# Sequence variation in a two-helix minibinder against ribosomal protein uS17

## The target and its site

The target is the small ribosomal subunit protein uS17 from Bacteria, a protein that binds ribosomal RNA. The sequence used here may be one domain of it.

Target sequence: MAETTSSTADSTRARRKTRQGVVVSDKMDKTVTIALVRRYAHPVYGKQVTRTKKVKARNSEGEQAAKAGDTVRIMETRPLAKTVRWRVTAIVERAK

The binder is a minibinder of 64 residues, and two of its helices supply the contacts described below.

Starting design: SLEDELERLMVNFIQAHMAPMRYLREALESGLLSAEQVARRKAERMKKFEAFQRRVAELEAAMQ

In silico complex, binder last:
Amino acid sequence: MAETTSSTADSTRARRKTRQGVVVSDKMDKTVTIALVRRYAHPVYGKQVTRTKKVKARNSEGEQAAKAGDTVRIMETRPLAKTVRWRVTAIVERAK
Amino acid sequence: SLEDELERLMVNFIQAHMAPMRYLREALESGLLSAEQVARRKAERMKKFEAFQRRVAELEAAMQ
């Protein structure tokens, strides 16, 4: 926890966002599709509103490759392809 | 609408998927379940995930 605050102080470049989601497709070469869940309260109705967003992320190789069904952590990165702006940084939960 | 149905399917499944997977990891680490029991339960959950993938594909195809 203390290490996290130190690392934010050393960011000499743009902040890199991290997100967590589920791999919903691993059919593409080197790339996985991640579903992200967003939650917010509607300011007028007060009801919880939940939405999803699909993003493409560059996968790891070999045994560390994420597969469909896994929960992963991804990090924003420079464009790696036309639609790939994220990279898988950790597999949080393996589905198999 | 098909778009609304797809969104609801995605939200419902993703939310329902992550917690059981976390539980299974924790149960394995604490010794509450054996590796074999966890593997069997994960296989059952993957059948549900595969059904979800098929339904998503059906809805996306219908929207084209």

Every structure and every outcome in this section is computed: a prediction model judges each variant, and no laboratory assay stands behind the verdicts.

The site on uS17 is built mostly from β-strands, with loops at its edges. Its middle is lined by small or apolar target residues, namely V22, V24, A35, V37, A68 and G69. Around them lie polar and charged groups: T50, R51, T52 and K54 on one side, and E93, R94 and K96 on the other, with K27 in a loop nearby. The surface therefore offers a greasy centre, a largely basic rim and one notable acidic residue, E93.

In the starting model, helix 1 of the binder runs from E7, which meets R51 and T52 of the target, through M10, V11, I14, H17 and M18, to M21 and R25 near E93. Helix 2 contributes K42 and M46 near the target's 94–96 loop, F49 and F52 near V24, Q53 hydrogen-bonded to the backbone of V24, and E60 in a salt bridge with K54. Each step below is compared with the best design so far, called the reference.

## Step 1: M to N at position 10

M10 sits on helix 1 of the binder, where its long, flexible, apolar side chain lies against T52 and K54 of the target. The mutation replaces it with asparagine, which is shorter and polar.

Seemingly, the variant's predicted affinity for the target, compared with that of the reference, is far lower. The starting design remains the reference. The model finds no reliable placement for the variant, so no new contacts can be read for N10. A likely reason is that asparagine gives up the apolar surface with which methionine covers the threonine and the aliphatic part of the lysine.

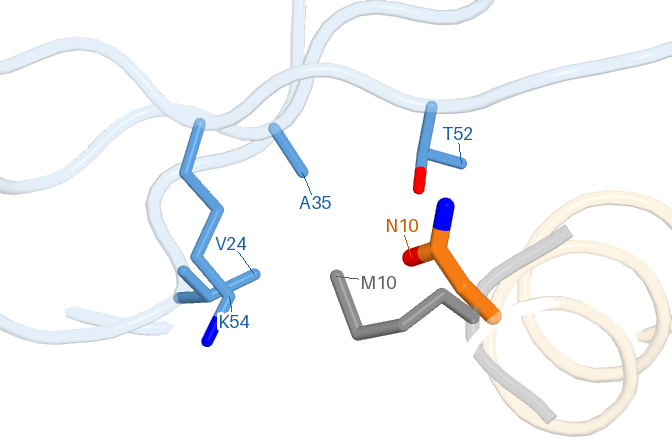
M to N at position 10, with the old side chain in gray, the new one in orange and target residues V24, A35, T52 and K54 in blue; the variant is laid onto the earlier design's pose. Only one of the repeated predictions is pictured each time, with dashes for its possible hydrogen bonds; some don't hold up in repeat predictions, and the text doesn't count them.

## Step 2: R to Q at position 45 and Q to R at position 53

Both mutations fall on helix 2. R45 has no steady contact with the target. Q53 makes a side-chain hydrogen bond to the backbone of V24.

The double variant is a keeper: it is predicted to bind the target better, and both mutations are carried into the new reference. Q45 still has no steady contact. R53 keeps the hydrogen bond to the backbone of V24, although its positive charge now lies close to that of the target's K27. Elsewhere, the binder's M46 gains contact with G69, while F52 loses its contact with V24. The contacts do not explain the gain clearly, and since the two mutations arrive together, neither can be credited alone.

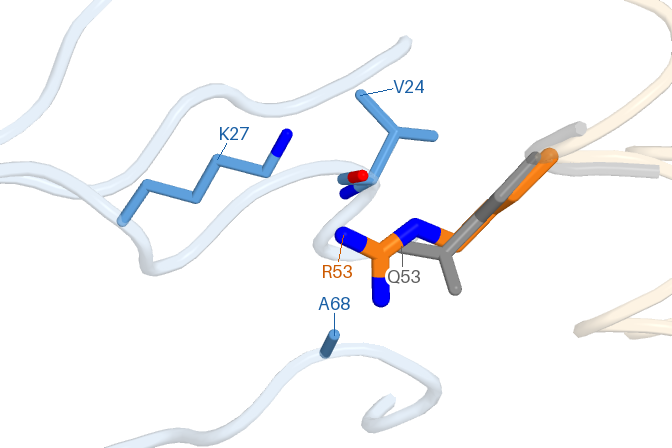
Q to R at position 53, with target residues V24, K27 and A68.

## Step 3: M to Y at position 18 and M to K at position 21

These two mutations lie on the same stretch of helix 1. In the reference, M18 rests on V22 of the target, and M21 lies against E93 and A95. Tyrosine brings a bulky aromatic ring to position 18, and lysine a positive charge to position 21.

After the two mutations, the predicted affinity for the target is much lower, and the reference stands. The model does not settle on a trustworthy arrangement, so the fate of the individual contacts is unknown. A lysine near E93 might look favorable on charge alone, but any such benefit does not rescue the pair. The larger ring may fit poorly where methionine sat, though the step cannot separate the two mutations.

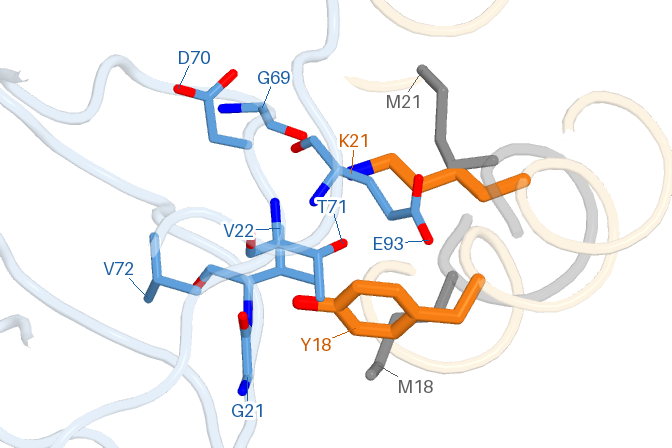
M to Y at position 18 and M to K at position 21, laid onto the earlier design's pose, with target residues G21, V22, G69, D70, T71, V72 and E93.

## Step 4: F to I at position 49

F49 is on helix 2, where its aromatic ring covers A68 and G69 of the target. Isoleucine is also apolar, but it is smaller and has no ring.

Per the model, this mutation probably impairs recognition of the target, and severely. F49 is retained. No dependable pose emerges for I49. Since both side chains are apolar, the loss probably reflects size and shape: small residues such as alanine and glycine leave room that a broad ring can cover and isoleucine may not.

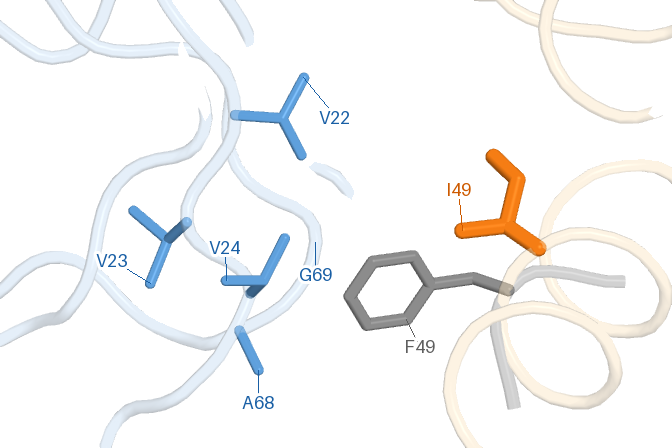
F to I at position 49, laid onto the earlier design's pose, with target residues V22, V23, V24, A68 and G69.

## Step 5: E to K at position 7

E7 stands near the start of helix 1. It lies against the target's R51 and hydrogen-bonds to T52, reaching both its backbone and its side chain. The mutation turns a negative side chain into a positive one.

With lysine at position 7, this binder is predicted to grip the target far worse, so the reference keeps E7. The prediction gives no firm position for K7. Charge offers a simple explanation: lysine would face the positive R51, where glutamate is complementary.

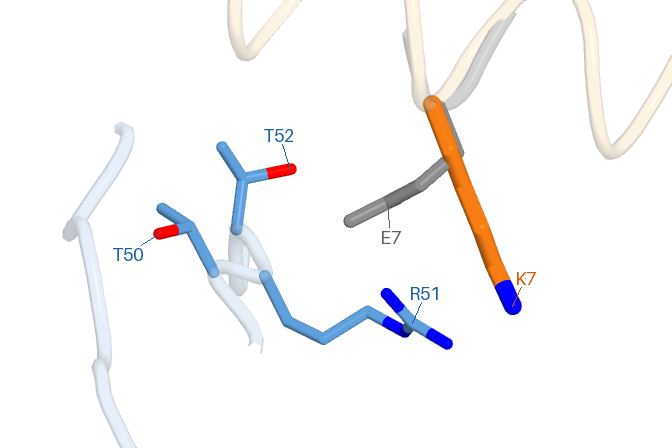
E to K at position 7, laid onto the earlier design's pose, with target residues T50, R51 and T52.

## Step 6: R to Y at position 25

R25 lies further along helix 1, where it contacts E93 of the target and forms a salt bridge with it. Tyrosine is large enough to reach the same residue but carries no charge.

Under this mutation, the interface with the target is predicted to become much weaker, and R25 stays in the reference. Y25 does still lie against E93, so contact as such is not what disappears. The salt bridge is, and its loss is the likely reason for the fall.

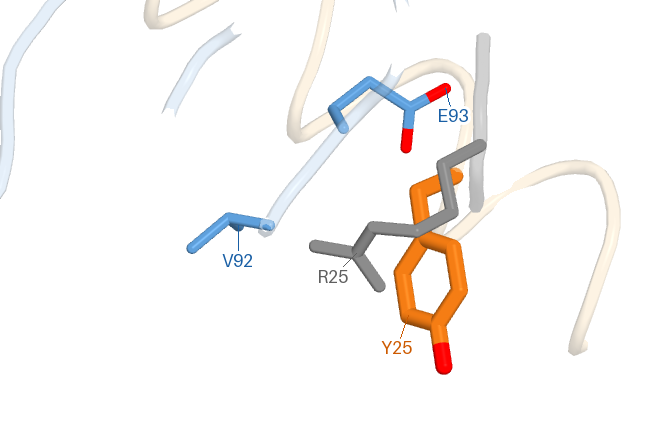
R to Y at position 25, with target residues V92 and E93.

## Step 7: E to S at position 7

Position 7 is varied again, from the same reference, in which E7 touches R51 and hydrogen-bonds to T52. Serine remains polar and can still form hydrogen bonds, but it is short and neutral.

Seemingly, the variant's predicted affinity, compared with that of the reference, is far lower; the mutation is dropped. Again the model yields no pose that can be trusted. Polarity alone does not appear to be enough here. Serine lacks both the reach and the negative charge of glutamate, and either shortfall could matter.

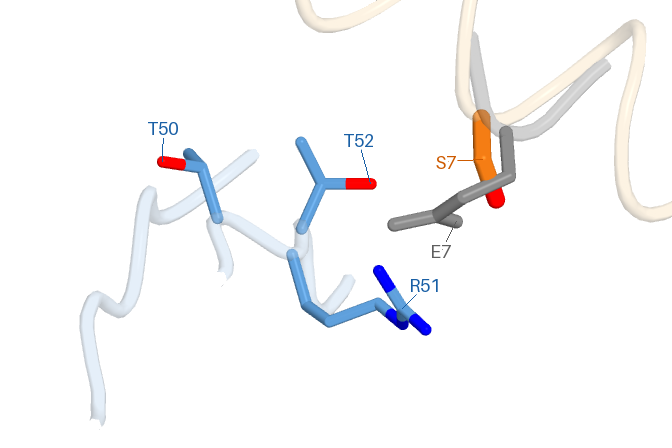
E to S at position 7, laid onto the earlier design's pose, with target residues T50, R51 and T52.

## Step 8: E to Q at position 60

E60, towards the end of helix 2, makes a salt bridge with K54 of the target. Glutamine has nearly the same size and shape but no charge, which makes this a close test of the charge itself.

The variant is one to drop: it is predicted to bind the target much worse. E60 therefore remains. No confident placement is available for Q60, but because so little else changes, the missing negative charge opposite K54 is the probable cause.

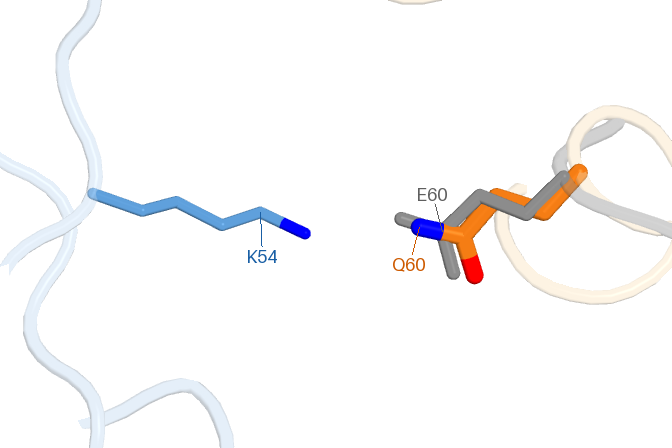
E to Q at position 60, laid onto the earlier design's pose, with target residue K54.

## Step 9: R to M at position 22

R22 is on helix 1, at the margin of the interface, and makes only slight contact with the target's E93. Methionine removes the positive charge and leaves a flexible apolar chain.

After this mutation, the predicted affinity for the target is much lower, and R22 is kept. M22 itself only grazes Q20 and V92. Around it, M18 gains contact with G21, and K42 gains contact and a salt bridge with E93, while M46 loses G69. The listed contacts do not account for so large a drop. Losing a positive charge near E93 may contribute, but K42 appears to supply one in its place.

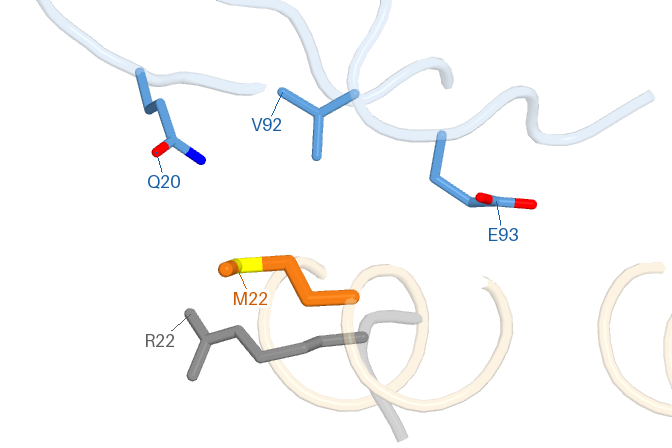
R to M at position 22, with target residues Q20, V92 and E93.

## Step 10: P to T at position 20

P20 lies within helix 1 and has no steady contact with the target. Threonine is similar in size, but polar, and it lacks proline's ring.

Per the model, this mutation probably enhances recognition of the target. T20 joins Q45 and R53 in the new reference. T20 has no steady contact with the target either; the one recorded gain is at the neighboring M18, which now also touches T71. The effect is therefore probably indirect. Proline generally fits poorly inside a helix, so threonine may let this stretch sit more favorably.

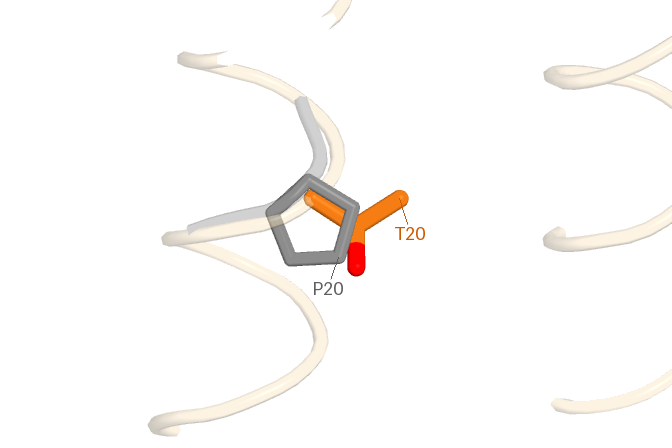
P to T at position 20; no target residue is close enough to be drawn.

## Step 11: E to M at position 7 and E to I at position 60

This step replaces two glutamates at once. E7 contacts R51 and hydrogen-bonds to T52, and E60 forms the salt bridge with K54. Both replacements are apolar.

With these two mutations, this binder is predicted to grip the target far worse, and both glutamates stay. The model offers no reliable pose for either new side chain. The likely reason is the removal of two negative charges from beside the basic R51 and K54, though the step does not show how much each one matters.

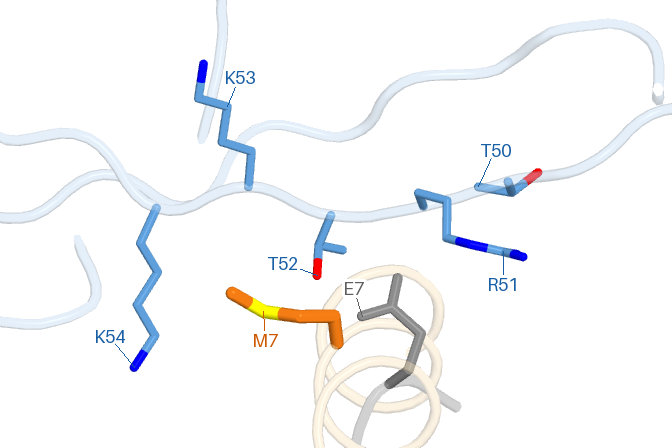
E to M at position 7, laid onto the earlier design's pose, with target residues T50, R51, T52, K53 and K54.

## Step 12: V to H at position 11 and R to H at position 25

V11, on helix 1, lies against T50, R51 and T52 of the target. R25 contacts E93 and holds it in a salt bridge. Histidine replaces both.

Under this pair of mutations, the interface with the target is predicted to become weaker, and neither is carried forward. H11 gains a hydrogen bond to T50 but no longer covers R51 or T52. H25 still touches E93, without the salt bridge. M10 gains contact with K54. The lost salt bridge is a plausible cause, in keeping with the tyrosine variant at position 25, but the part played by H11 remains open.

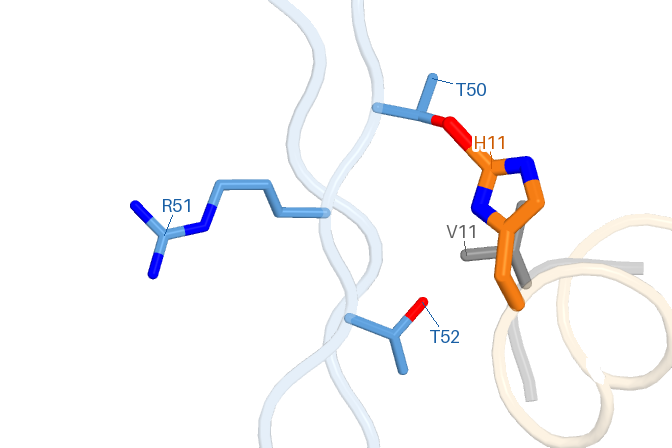
V to H at position 11, with target residues T50, R51 and T52.

## Step 13: M to F at position 10

In the current reference, M10 rests against T52 of the target. Phenylalanine keeps the apolar character that asparagine lacked, but it replaces a flexible chain with a rigid aromatic ring.

Seemingly, the variant's predicted affinity, compared with that of the reference, is lower, so M10 stays. F10 actually touches more of the target than methionine does, meeting A35, T52 and K54. The contacts thus do not explain the result. It may be that the stiff ring fits this spot less comfortably than methionine.

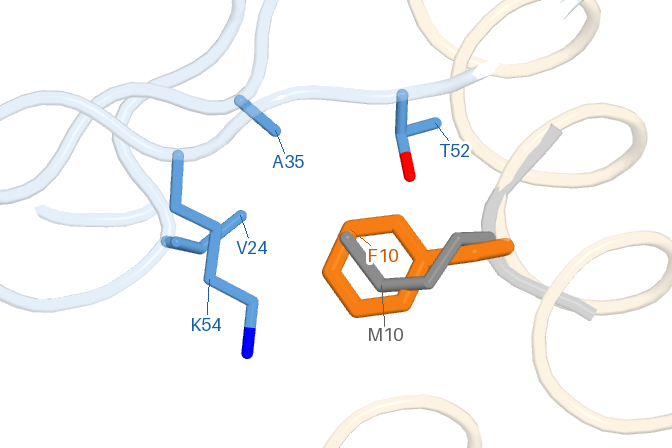
M to F at position 10, with target residues V24, A35, T52 and K54.

## Step 14: F to V at position 49 and R to F at position 53

Both mutations are on helix 2. F49 covers A68 and G69, and R53 hydrogen-bonds to the backbone of V24 while lying near K27. Valine shrinks the first side chain, and phenylalanine makes the second apolar and aromatic.

The double variant is another to drop, with much worse predicted binding, and the reference is unchanged. V49 retains only a marginal touch on G69. F53 lies against V24, but the hydrogen bond is gone. On helix 1, Q15 loses V37 and M21 loses E93. The shrunken side chain at position 49 is a reasonable suspect, since isoleucine alone also fails there, but the pair does not isolate it.

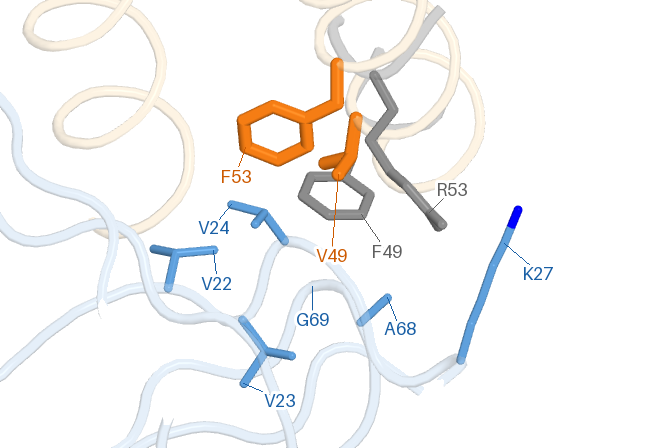
F to V at position 49 and R to F at position 53, with target residues V22, V23, V24, K27, A68 and G69.

## Step 15: E to L at position 7 and E to Q at position 60

The two glutamates change together again: E7, with its contacts to R51 and T52, becomes leucine, and E60, the partner of K54, becomes glutamine.

After these mutations, the predicted affinity for the target is much lower, and the reference keeps both glutamates. Here the binder shifts in its modelled position. L7 lies against V24, T52 and K54, while Q60 has no steady contact. E3 picks up a salt bridge with K54, M10 moves onto V24, and I14 reaches G69, but M10 loses T52 and V11 loses T50 and R51. The new contacts evidently do not compensate in the model, perhaps because the negative charges at positions 7 and 60 are gone.

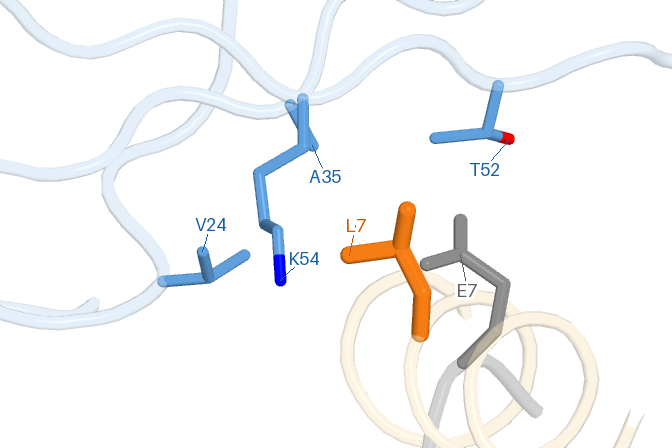
E to L at position 7, with the old binder laid onto the new pose and target residues V24, A35, T52 and K54.

## Step 16: K to R at position 42 and F to L at position 49

K42, on helix 2, hydrogen-bonds to the backbone of R94 and lies against A95. F49 covers A68 and G69. Arginine preserves the positive charge at position 42, and leucine preserves the apolar character at position 49.

Per the model, this pair probably impairs recognition of the target, and by a wide margin. Neither mutation is kept. R42 makes only faint contact with R94, A95 and K96, and its hydrogen bond is not retained. L49 still meets A68 but not G69. M18 gains Q20 and M46 gains K96, without rescuing the design. Leucine's smaller, non-aromatic side chain may be part of the problem, as may the lost hydrogen bond.

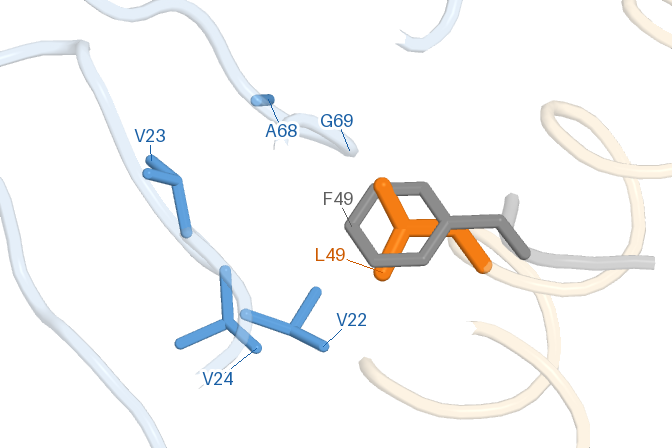
F to L at position 49, with target residues V22, V23, V24, A68 and G69.

## Step 17: E to H at position 60

E60 still forms its salt bridge with K54 in the reference. Histidine is polar and has an aromatic ring, but it carries no negative charge.

With histidine at position 60, this binder is predicted to grip the target far worse, and E60 remains in place. The variant has no pose firm enough to interpret. As with glutamine at the same position, the probable reason is that nothing negative is left to pair with K54.

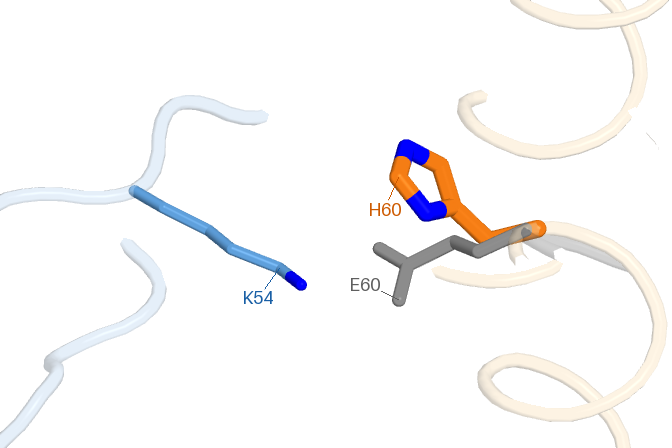
E to H at position 60, laid onto the earlier design's pose, with target residue K54.

## Step 18: R to I at position 53

R53 hydrogen-bonds to the backbone of V24 and has its charge close to that of K27. Isoleucine removes both the hydrogen bond and the charge, leaving a branched apolar side chain.

Under this mutation, the interface with the target is predicted to become neither stronger nor weaker. R53 stays, since the change brings no gain. I53 lies against V24. One reading is that this apolar contact, together with relief from the like charge of K27, roughly offsets the lost hydrogen bond.

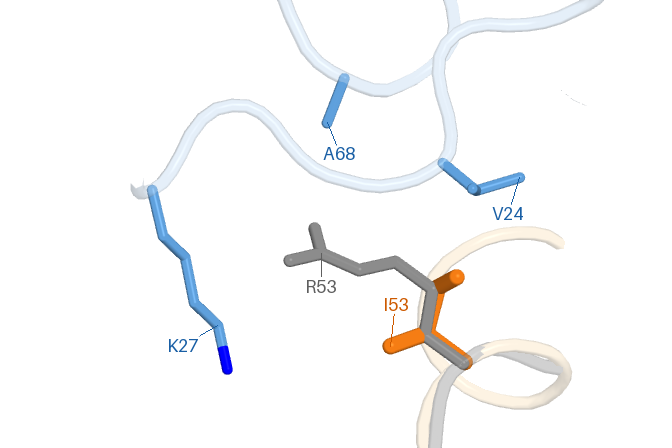
R to I at position 53, with target residues V24, K27 and A68.

## The resulting design

The best design overall is the one reached at step 10. It carries Q45, R53 and T20, is predicted to bind far better than the starting design, and has a confidently modelled interface.

Final design: SLEDELERLMVNFIQAHMATMRYLREALESGLLSAEQVARRKAEQMKKFEAFRRRVAELEAAMQ

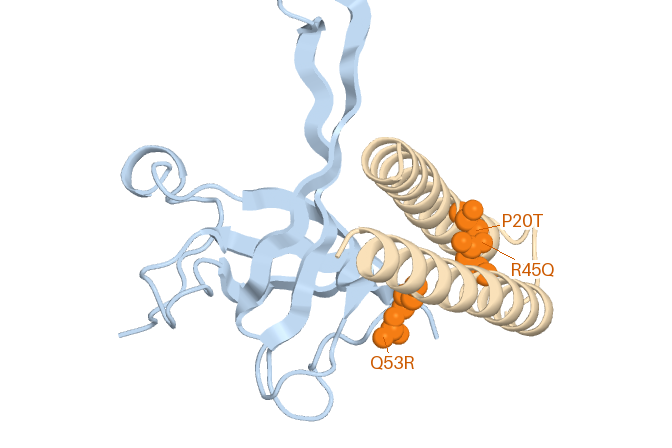
The whole final complex, with the target in pale blue, the binder in pale orange and the side chains that differ from the start as orange spheres.

## What this target wants from a binder

The predictions favor a binder whose charges mirror those of uS17. Opposite R51 and T52, position 7 calls for glutamate: lysine and serine each fail alone, and methionine and leucine fail in company with changes at position 60. Opposite K54, position 60 also calls for a negative side chain, as the glutamine and histidine variants show individually. Near E93, position 25 favors arginine. Tyrosine keeps the contact but loses the salt bridge and fares far worse, and histidine does poorly alongside a second mutation. Arginine is also preferred to methionine at position 22, for reasons the contacts leave unclear.

Over the apolar centre, the predictions favor phenylalanine at position 49, against A68 and G69. Isoleucine fails there alone, and valine and leucine fail in pairs, so greasiness without the broad ring seems insufficient. Position 10 favors methionine over both polar asparagine and rigid phenylalanine. The methionines at 18 and 21 are best left together, since only their joint replacement is tried. V11 and K42 likewise make useful-looking contacts, but their variants never stand alone.

Position 53 is more forgiving: arginine and isoleucine are predicted to serve about equally well. Position 20 shows that a residue without steady target contact can still matter, with threonine favored over proline. What to avoid, above all, is placing positive charge against R51, neutralizing the glutamates that face the basic rim, or trimming the ring that covers A68 and G69. Additional contacts are not a reliable guide by themselves, as phenylalanine at position 10 illustrates.